A loop tyrosine, met by side chains from both binder helices, is the landmark of this site on an RNase H type-1 domain-containing protein from the Patescibacteria group. Leucines lie nearby, and asparagines and charged residues make up much of the remaining surface.

Target sequence: MNNSLSIFCDGGARGNPGPAASAFVVRDSTGKTLHKQGFYLGTATNNQAEYQAVIESLKWLLNNCKTDQLVNYYLDSLLVVNQLKGLYKIKDTILKLKYLEIKNLIESGKSNIANFIYIPREQNSPADELVNLTLNKANF

Starting minibinder, 67 residues: QPSYRSAPHLEDRIRQLRVDYRDMREDLETGAVSDPAERALARQMMRQFQEEIADLKRELARVRAAQ

Computed backbone of the complex, before any changes:
Amino acid sequence: MNNSLSIFCDGGARGNPGPAASAFVVRDSTGKTLHKQGFYLGTATNNQAEYQAVIESLKWLLNNCKTDQLVNYYLDSLLVVNQLKGLYKIKDTILKLKYLEIKNLIESGKSNIANFIYIPREQNSPADELVNLTLNKANF
Amino acid sequence: QPSYRSAPHLEDRIRQLRVDYRDMREDLETGAVSDPAERALARQMMRQFQEEIADLKRELARVRAAQ
């Protein structure tokens, strides 16, 4: 049995910037959902919300996973994936700060982040649905 | 059927991709991205953004026709 985790992240804003939310879904190697959570962010850009979803999932890993885990991240933004992989520059100051926070969380945790993987939007529907649900609950 | 397929959701996704495309094009035009490997990646991503926008616009048309 594979001991890896798959974490699906999404973020979005209604307006860019506008009311924004982040979400992540954690699945084990069999595809069973272990955890899912959405976060209303106030006003942010789409890309800020995408990065924040990764941050919140890393905080969850720190608090809830006590053993080394191989973790694969799945996102539906090709730009964000290539930036997190170090293949494309991060120009925006706020995103640079979020990237530094991601690096610090990874270094503080015991989990092995194996890869950031681009997936088509339709393969990220559970995280995308949580983003929209979160925004709807905030009445936006 | 999933709520993320509504017309407003599809419109927001298209808008996000258009912003990313425009910003990346500006970075290439102004020289803000100068490394040849990064420039090639940017061009590849821009092509993929255009294809995704086209797919989303087709889905949006189907959703609007069903309303």

All structures and binding outcomes here are computed, not measured. Each trial alters the parent, meaning the best design so far, and is compared with it.

Q: What happens with histidine 9 to tyrosine in the binder's first helix, plus valine 33 to phenylalanine in its connecting loop?

A: The pair ranks lower and is dropped. His9 hydrogen-bonds to target Asn132 and Val33 rests against target Tyr88, but the variant cannot be placed reliably. Either larger ring might be responsible.

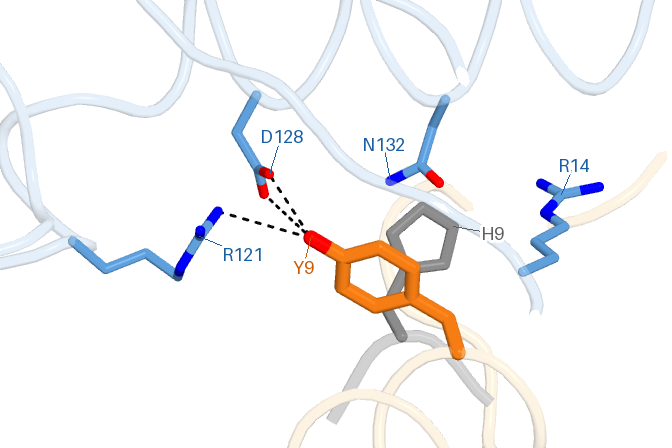
Histidine 9 (gray) to tyrosine (orange), with target Arg14, Arg121, Asp128 and Asn132 (blue). In every panel, a dashed line is a polar contact in that particular model; the text follows the consensus of the predictions, so the two can differ.

Q: What about leucine 10 to tyrosine, in the first helix?

A: Predicted binding is stronger, and Tyr10 is kept. Leucine only grazes target Arg121 and tyrosine has no lasting partner, so the contacts leave the gain unexplained.

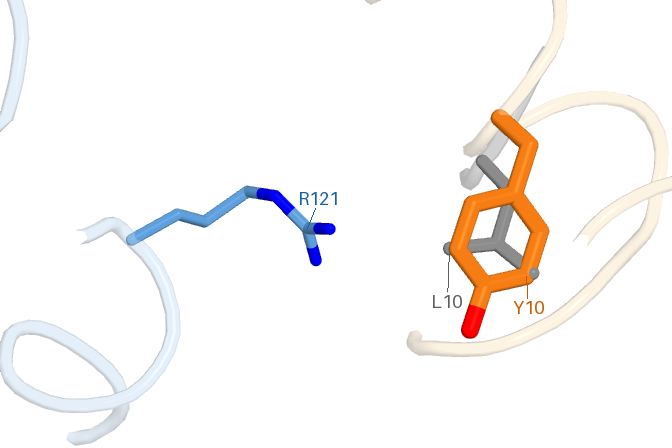
Leucine 10 to tyrosine, with target Arg121.

Q: And leucine 41 to phenylalanine, in the second helix?

A: It ranks far lower, so Leu41 stays. Leucine nestles against target Asn82 and Leu87, where a rigid ring may not fit; no dependable binding mode emerges.

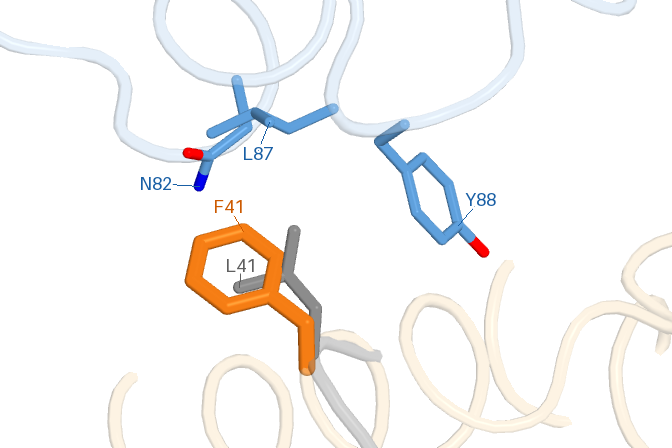
Leucine 41 to phenylalanine on the parent's pose, with target Asn82, Leu87 and Tyr88.

Q: One turn along, how does methionine 45 to tyrosine fare?

A: The calculation disfavors it. Met45, which stays, lies among target Leu78, Leu79, Asn82 and Tyr88. With tyrosine the binder sits differently, touching target Leu97 and Leu100 and hydrogen-bonding to Asn104, which suggests that the original patch accommodates the ring poorly.

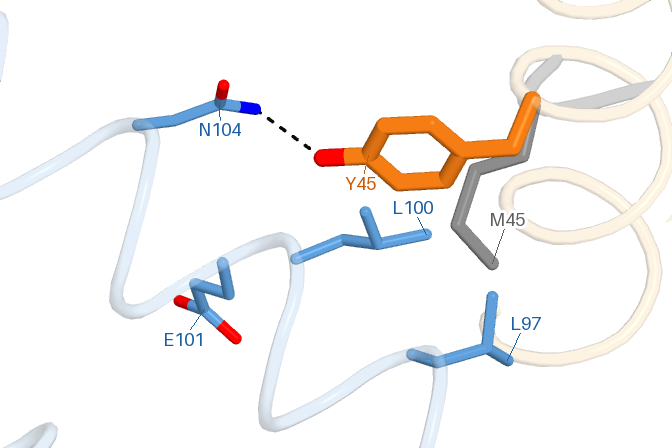
Methionine 45 to tyrosine in the variant's pose, with target Leu97, Leu100, Glu101 and Asn104.

Q: And methionine 45 to leucine?

A: Predicted binding is much weaker, with no convincing placement, and Met45 stays again. Hydrophobicity alone seems insufficient: methionine's flexible, unbranched chain may fit that patch as neither replacement can.

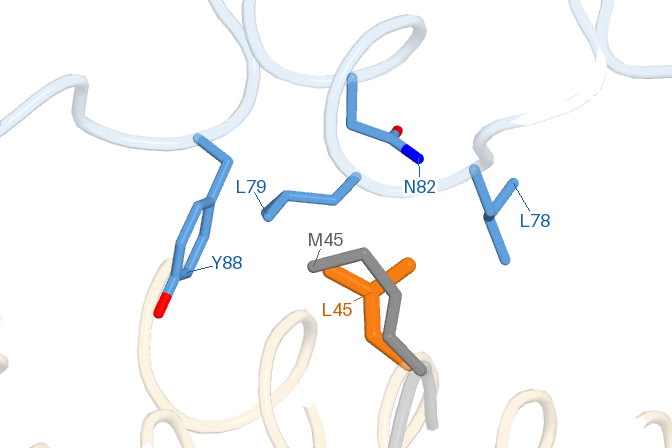
Methionine 45 to leucine, with target Leu78, Leu79, Asn82 and Tyr88.

Q: What comes of combining aspartate 12 to alanine, aspartate 20 to lysine and glutamate 38 to arginine?

A: The trio ranks far lower and is discarded. In the parent, Asp12 brushes target Ala13 and Arg14, Asp20 hydrogen-bonds to target Asn47, and Glu38 lies against target Tyr88 while bonding to the Lys89 backbone. The variant has no reliable pose. The charge reversals are plausible causes, but neither is isolated.

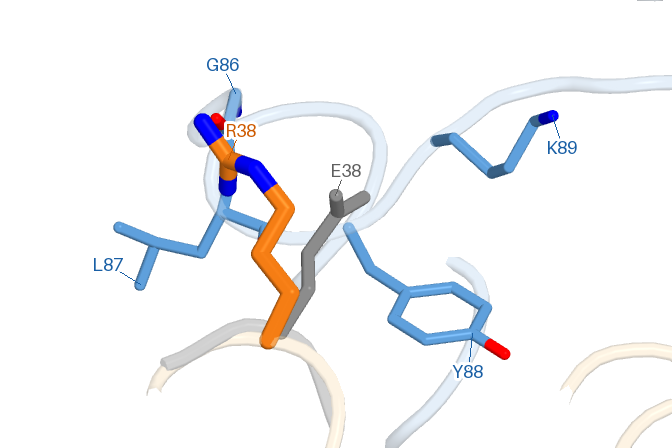
Glutamate 38 to arginine on the parent's pose, with target Leu87, Tyr88 and Lys89.

Q: What of methionine 24 to arginine with glutamate 52 to asparagine, one in each helix?

A: They are strongly disfavored by the calculation, and the parent stands. Met24 leans on target Tyr88, whereas Glu52 hardly reaches target Tyr118. Putting charge into a hydrophobic contact may explain the variant's uncertain placement, though Asn52 could contribute.

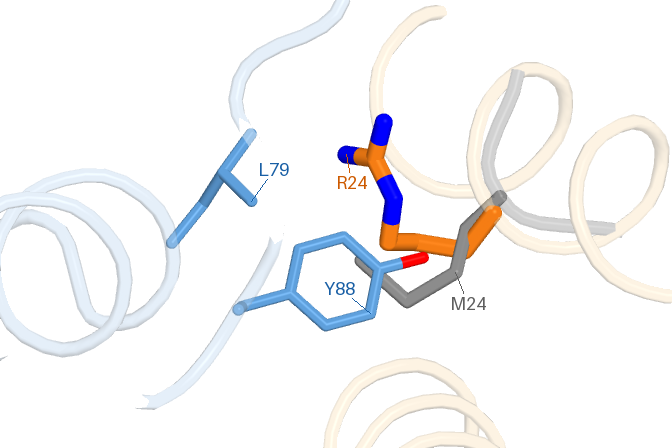
Methionine 24 to arginine on the parent's pose, with target Leu79 and Tyr88.

Q: How about glutamine 1 to valine with glutamine 16 to threonine?

A: The ranking is about the same, and neither is kept. Binder position 1 has no steady partner either way, and Thr16 preserves the first helix's contact with target Asn46.

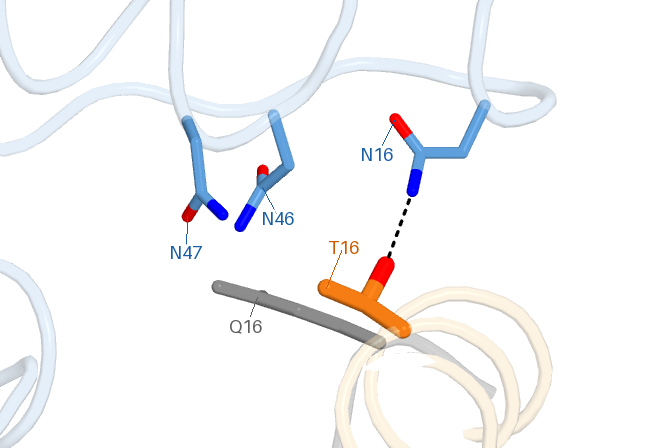
Glutamine 16 to threonine, with target Asn16, Asn46 and Asn47.

Q: What does arginine 13 to methionine do in the first helix?

A: Predicted binding is essentially unchanged, so Arg13 remains. Methionine still touches target Arg121 and removes a like-charge pairing, but loses a hydrogen bond to the target's Asp76 backbone. Meanwhile binder Glu52 gains one to target Tyr118. These effects may cancel.

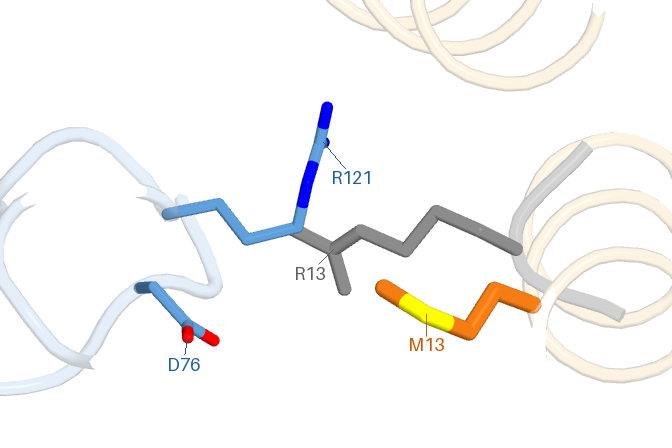
Arginine 13 to methionine, with target Asp76 and Arg121.

Q: What follows from histidine 9 to glutamine with glutamine 48 to histidine?

A: The pair is predicted to boost binding and joins the parent. Position 9's hydrogen bond moves from target Arg121, its partner in this parent, to Asn132. In the second helix, His48 keeps glutamine's contact with target Leu78 and bond to Tyr118, and adds packing against that tyrosine. Either substitution could supply the gain.

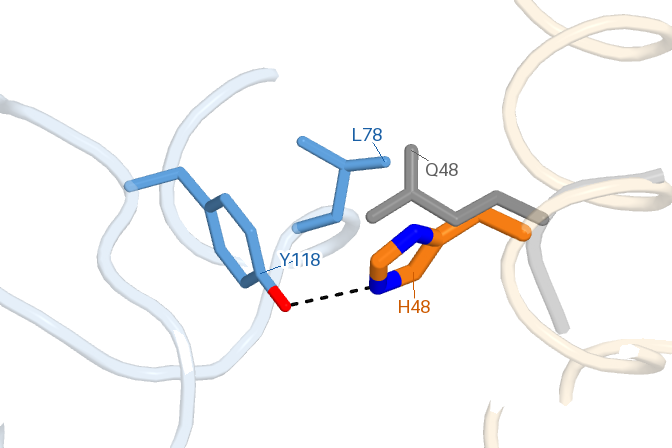
Glutamine 48 to histidine, with target Leu78 and Tyr118.

Q: And then glutamine 9 to valine?

A: It ranks lower, leaving Gln9 in place. Short, nonpolar valine only skims target Arg14 and Asn132, and losing the hydrogen bond to Asn132 is the likely cost.

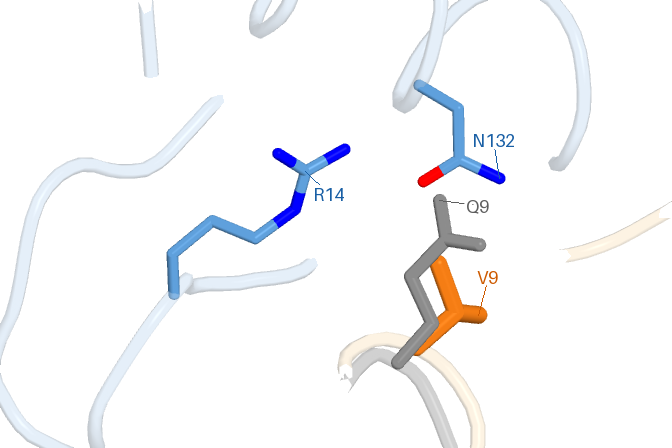
Glutamine 9 to valine, with target Arg14 and Asn132.

Q: Early in the second helix, how does glutamate 38 to leucine fare?

A: It is predicted to diminish binding sharply and is dropped. Leucine cannot reproduce glutamate's hydrogen bond to the target's Lys89 backbone, perhaps one reason that no clear pose appears.

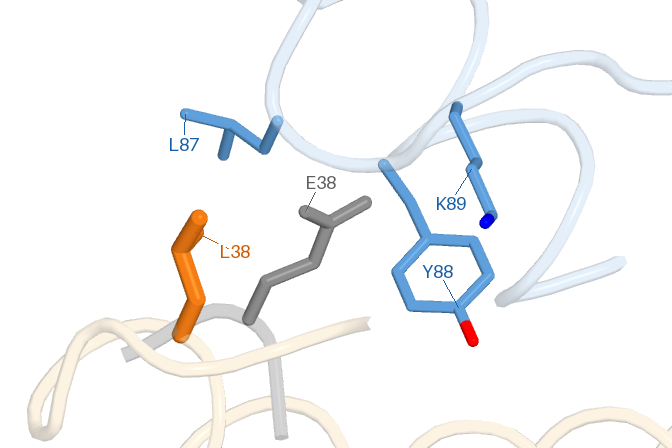
Glutamate 38 to leucine, with target Leu87, Tyr88 and Lys89.

Q: What about glutamate 38 to aspartate with glutamate 52 to tryptophan?

A: This ranks far lower, without a trustworthy placement, and neither is kept. One substitution shortens a side chain touching target Tyr88 and Lys89; the other adds bulk where Glu52 grazes target Tyr118 and Arg121. This trial cannot separate them.

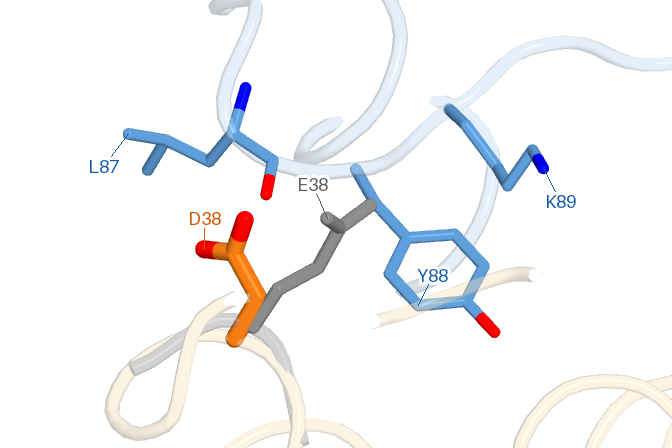
Glutamate 38 to aspartate on the parent's pose, with target Leu87, Tyr88 and Lys89.

Q: What happens with leucine 41 to lysine?

A: The calculation heavily disfavors it, and Leu41 is retained. Leucine's seat against target Asn82, Leu87 and Tyr88 gives way to an undefined arrangement. Taken with phenylalanine, this suggests a need for compact, nonpolar packing.

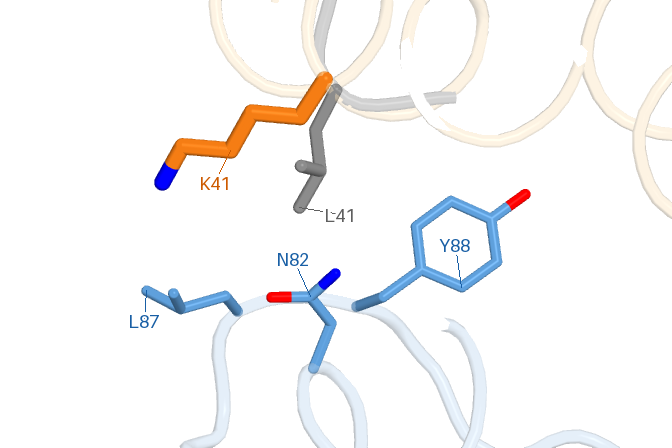
Leucine 41 to lysine on the parent's pose, with target Asn82, Leu87 and Tyr88.

Q: And glutamate 38 to aspartate alone?

A: Predicted binding is far weaker even without Trp52, so the parent stands. No reliable pose forms. Aspartate keeps the charge but, one carbon shorter, may strand it out of reach of the target's Lys89 backbone.

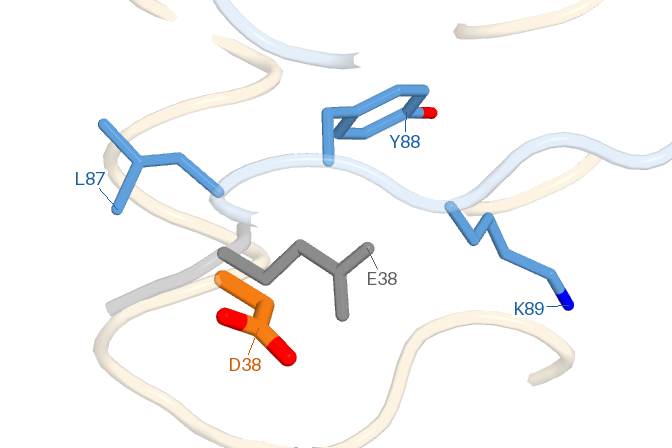
Glutamate 38 to aspartate, with target Leu87, Tyr88 and Lys89.

Q: What does aspartate 12 to glycine do within the first helix?

A: It ranks far higher and becomes the parent. Aspartate merely brushes target Ala13, Arg14 and Gly15, whereas the Gly12 backbone hydrogen-bonds to target Asn46. Binder Pro8 now touches target Arg14 and bonds backbone to backbone with Gly15, while binder Gln9 bonds to Arg14. Glycine usually destabilizes helices, but here it probably permits a closer approach.

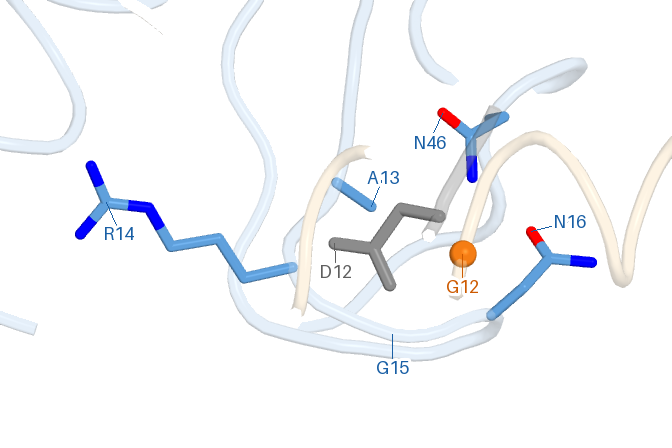
Aspartate 12 to glycine, with target Ala13, Arg14, Gly15, Asn16 and Asn46.

Q: What of arginine 13 to proline with methionine 24 to phenylalanine?

A: The pair ranks far lower, cannot be positioned with confidence, and is set aside. In this parent Arg13 forms a salt bridge with target Asp76, and Met24 touches target Tyr88. Proline removes that charge and may distort the helix, while phenylalanine may crowd the tyrosine.

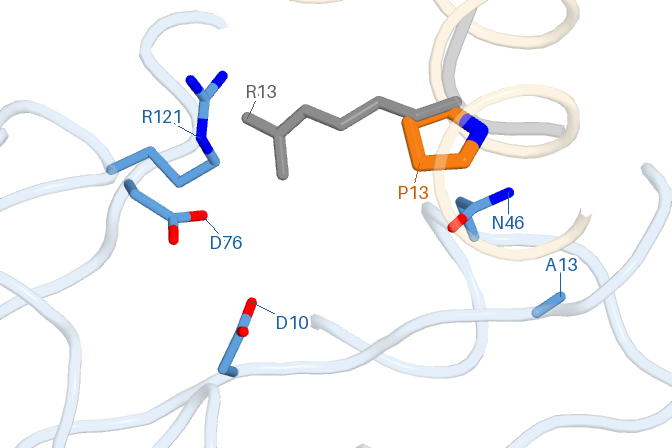
Arginine 13 to proline, with target Asp10, Ala13, Asn46, Asp76 and Arg121.

Q: How do arginine 15 to serine, glutamate 38 to alanine and glutamine 44 to phenylalanine fare together?

A: They are favored by the calculation and kept. Ser15 loosens contact with target Asn16, and Ala38 scarcely reaches target Tyr88 and loses the Lys89 bond. Phe44, however, lies against target Leu78, where glutamine had no steady contact. That packing may compensate, though no substitution is isolated. Evidently the Glu38 hydrogen bond is dispensable in this setting.

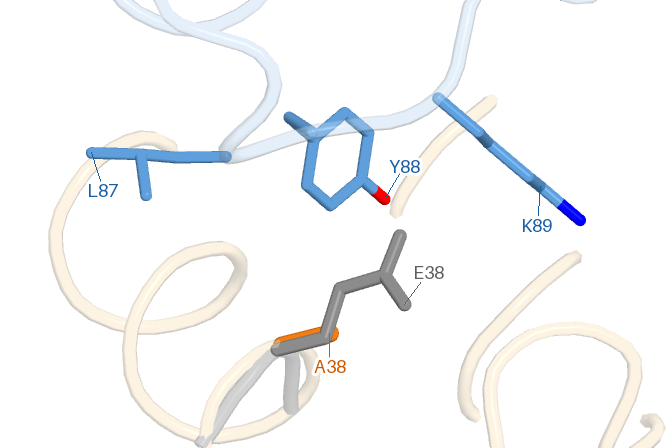
Glutamate 38 to alanine, with target Leu87, Tyr88 and Lys89.

This variant is the best overall, ranking far above the start with a confidently predicted interface: QPSYRSAPQYEGRISQLRVDYRDMREDLETGAVSDPAARALARFMMRHFQEEIADLKRELARVRAAQ

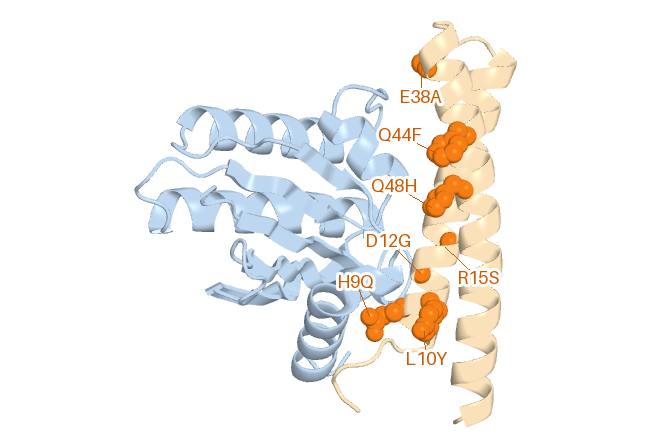
The final complex, with the target pale blue, the binder pale orange and side chains that differ from the start as orange spheres.

What, then, does this target want? Around its Tyr88, Leu78 and Leu79, the predictions favor closely fitted hydrophobic side chains: binder Leu41 and Met45, supported by Met24. Phe44 and His48 extend that surface over target Leu78 and Tyr118, though each is tested only in combination.

Along the binder's first helix, the predictions favor glycine at 12, whose backbone meets target Asn46, and a hydrogen-bonding residue such as glutamine at 9. The final model also pairs binder Asp20 with target Asn47, Asp27 with target Lys91, and Glu52 and Glu59 with target Arg121, although no trial isolates their worth.

The predictions argue against phenylalanine or lysine at binder position 41, tyrosine or leucine at 45, and valine at 9. Combinations that replace Asp20 or Met24 also fare poorly. At 38, they favor glutamate over aspartate or leucine, and accept alanine in the company of Ser15 and Phe44.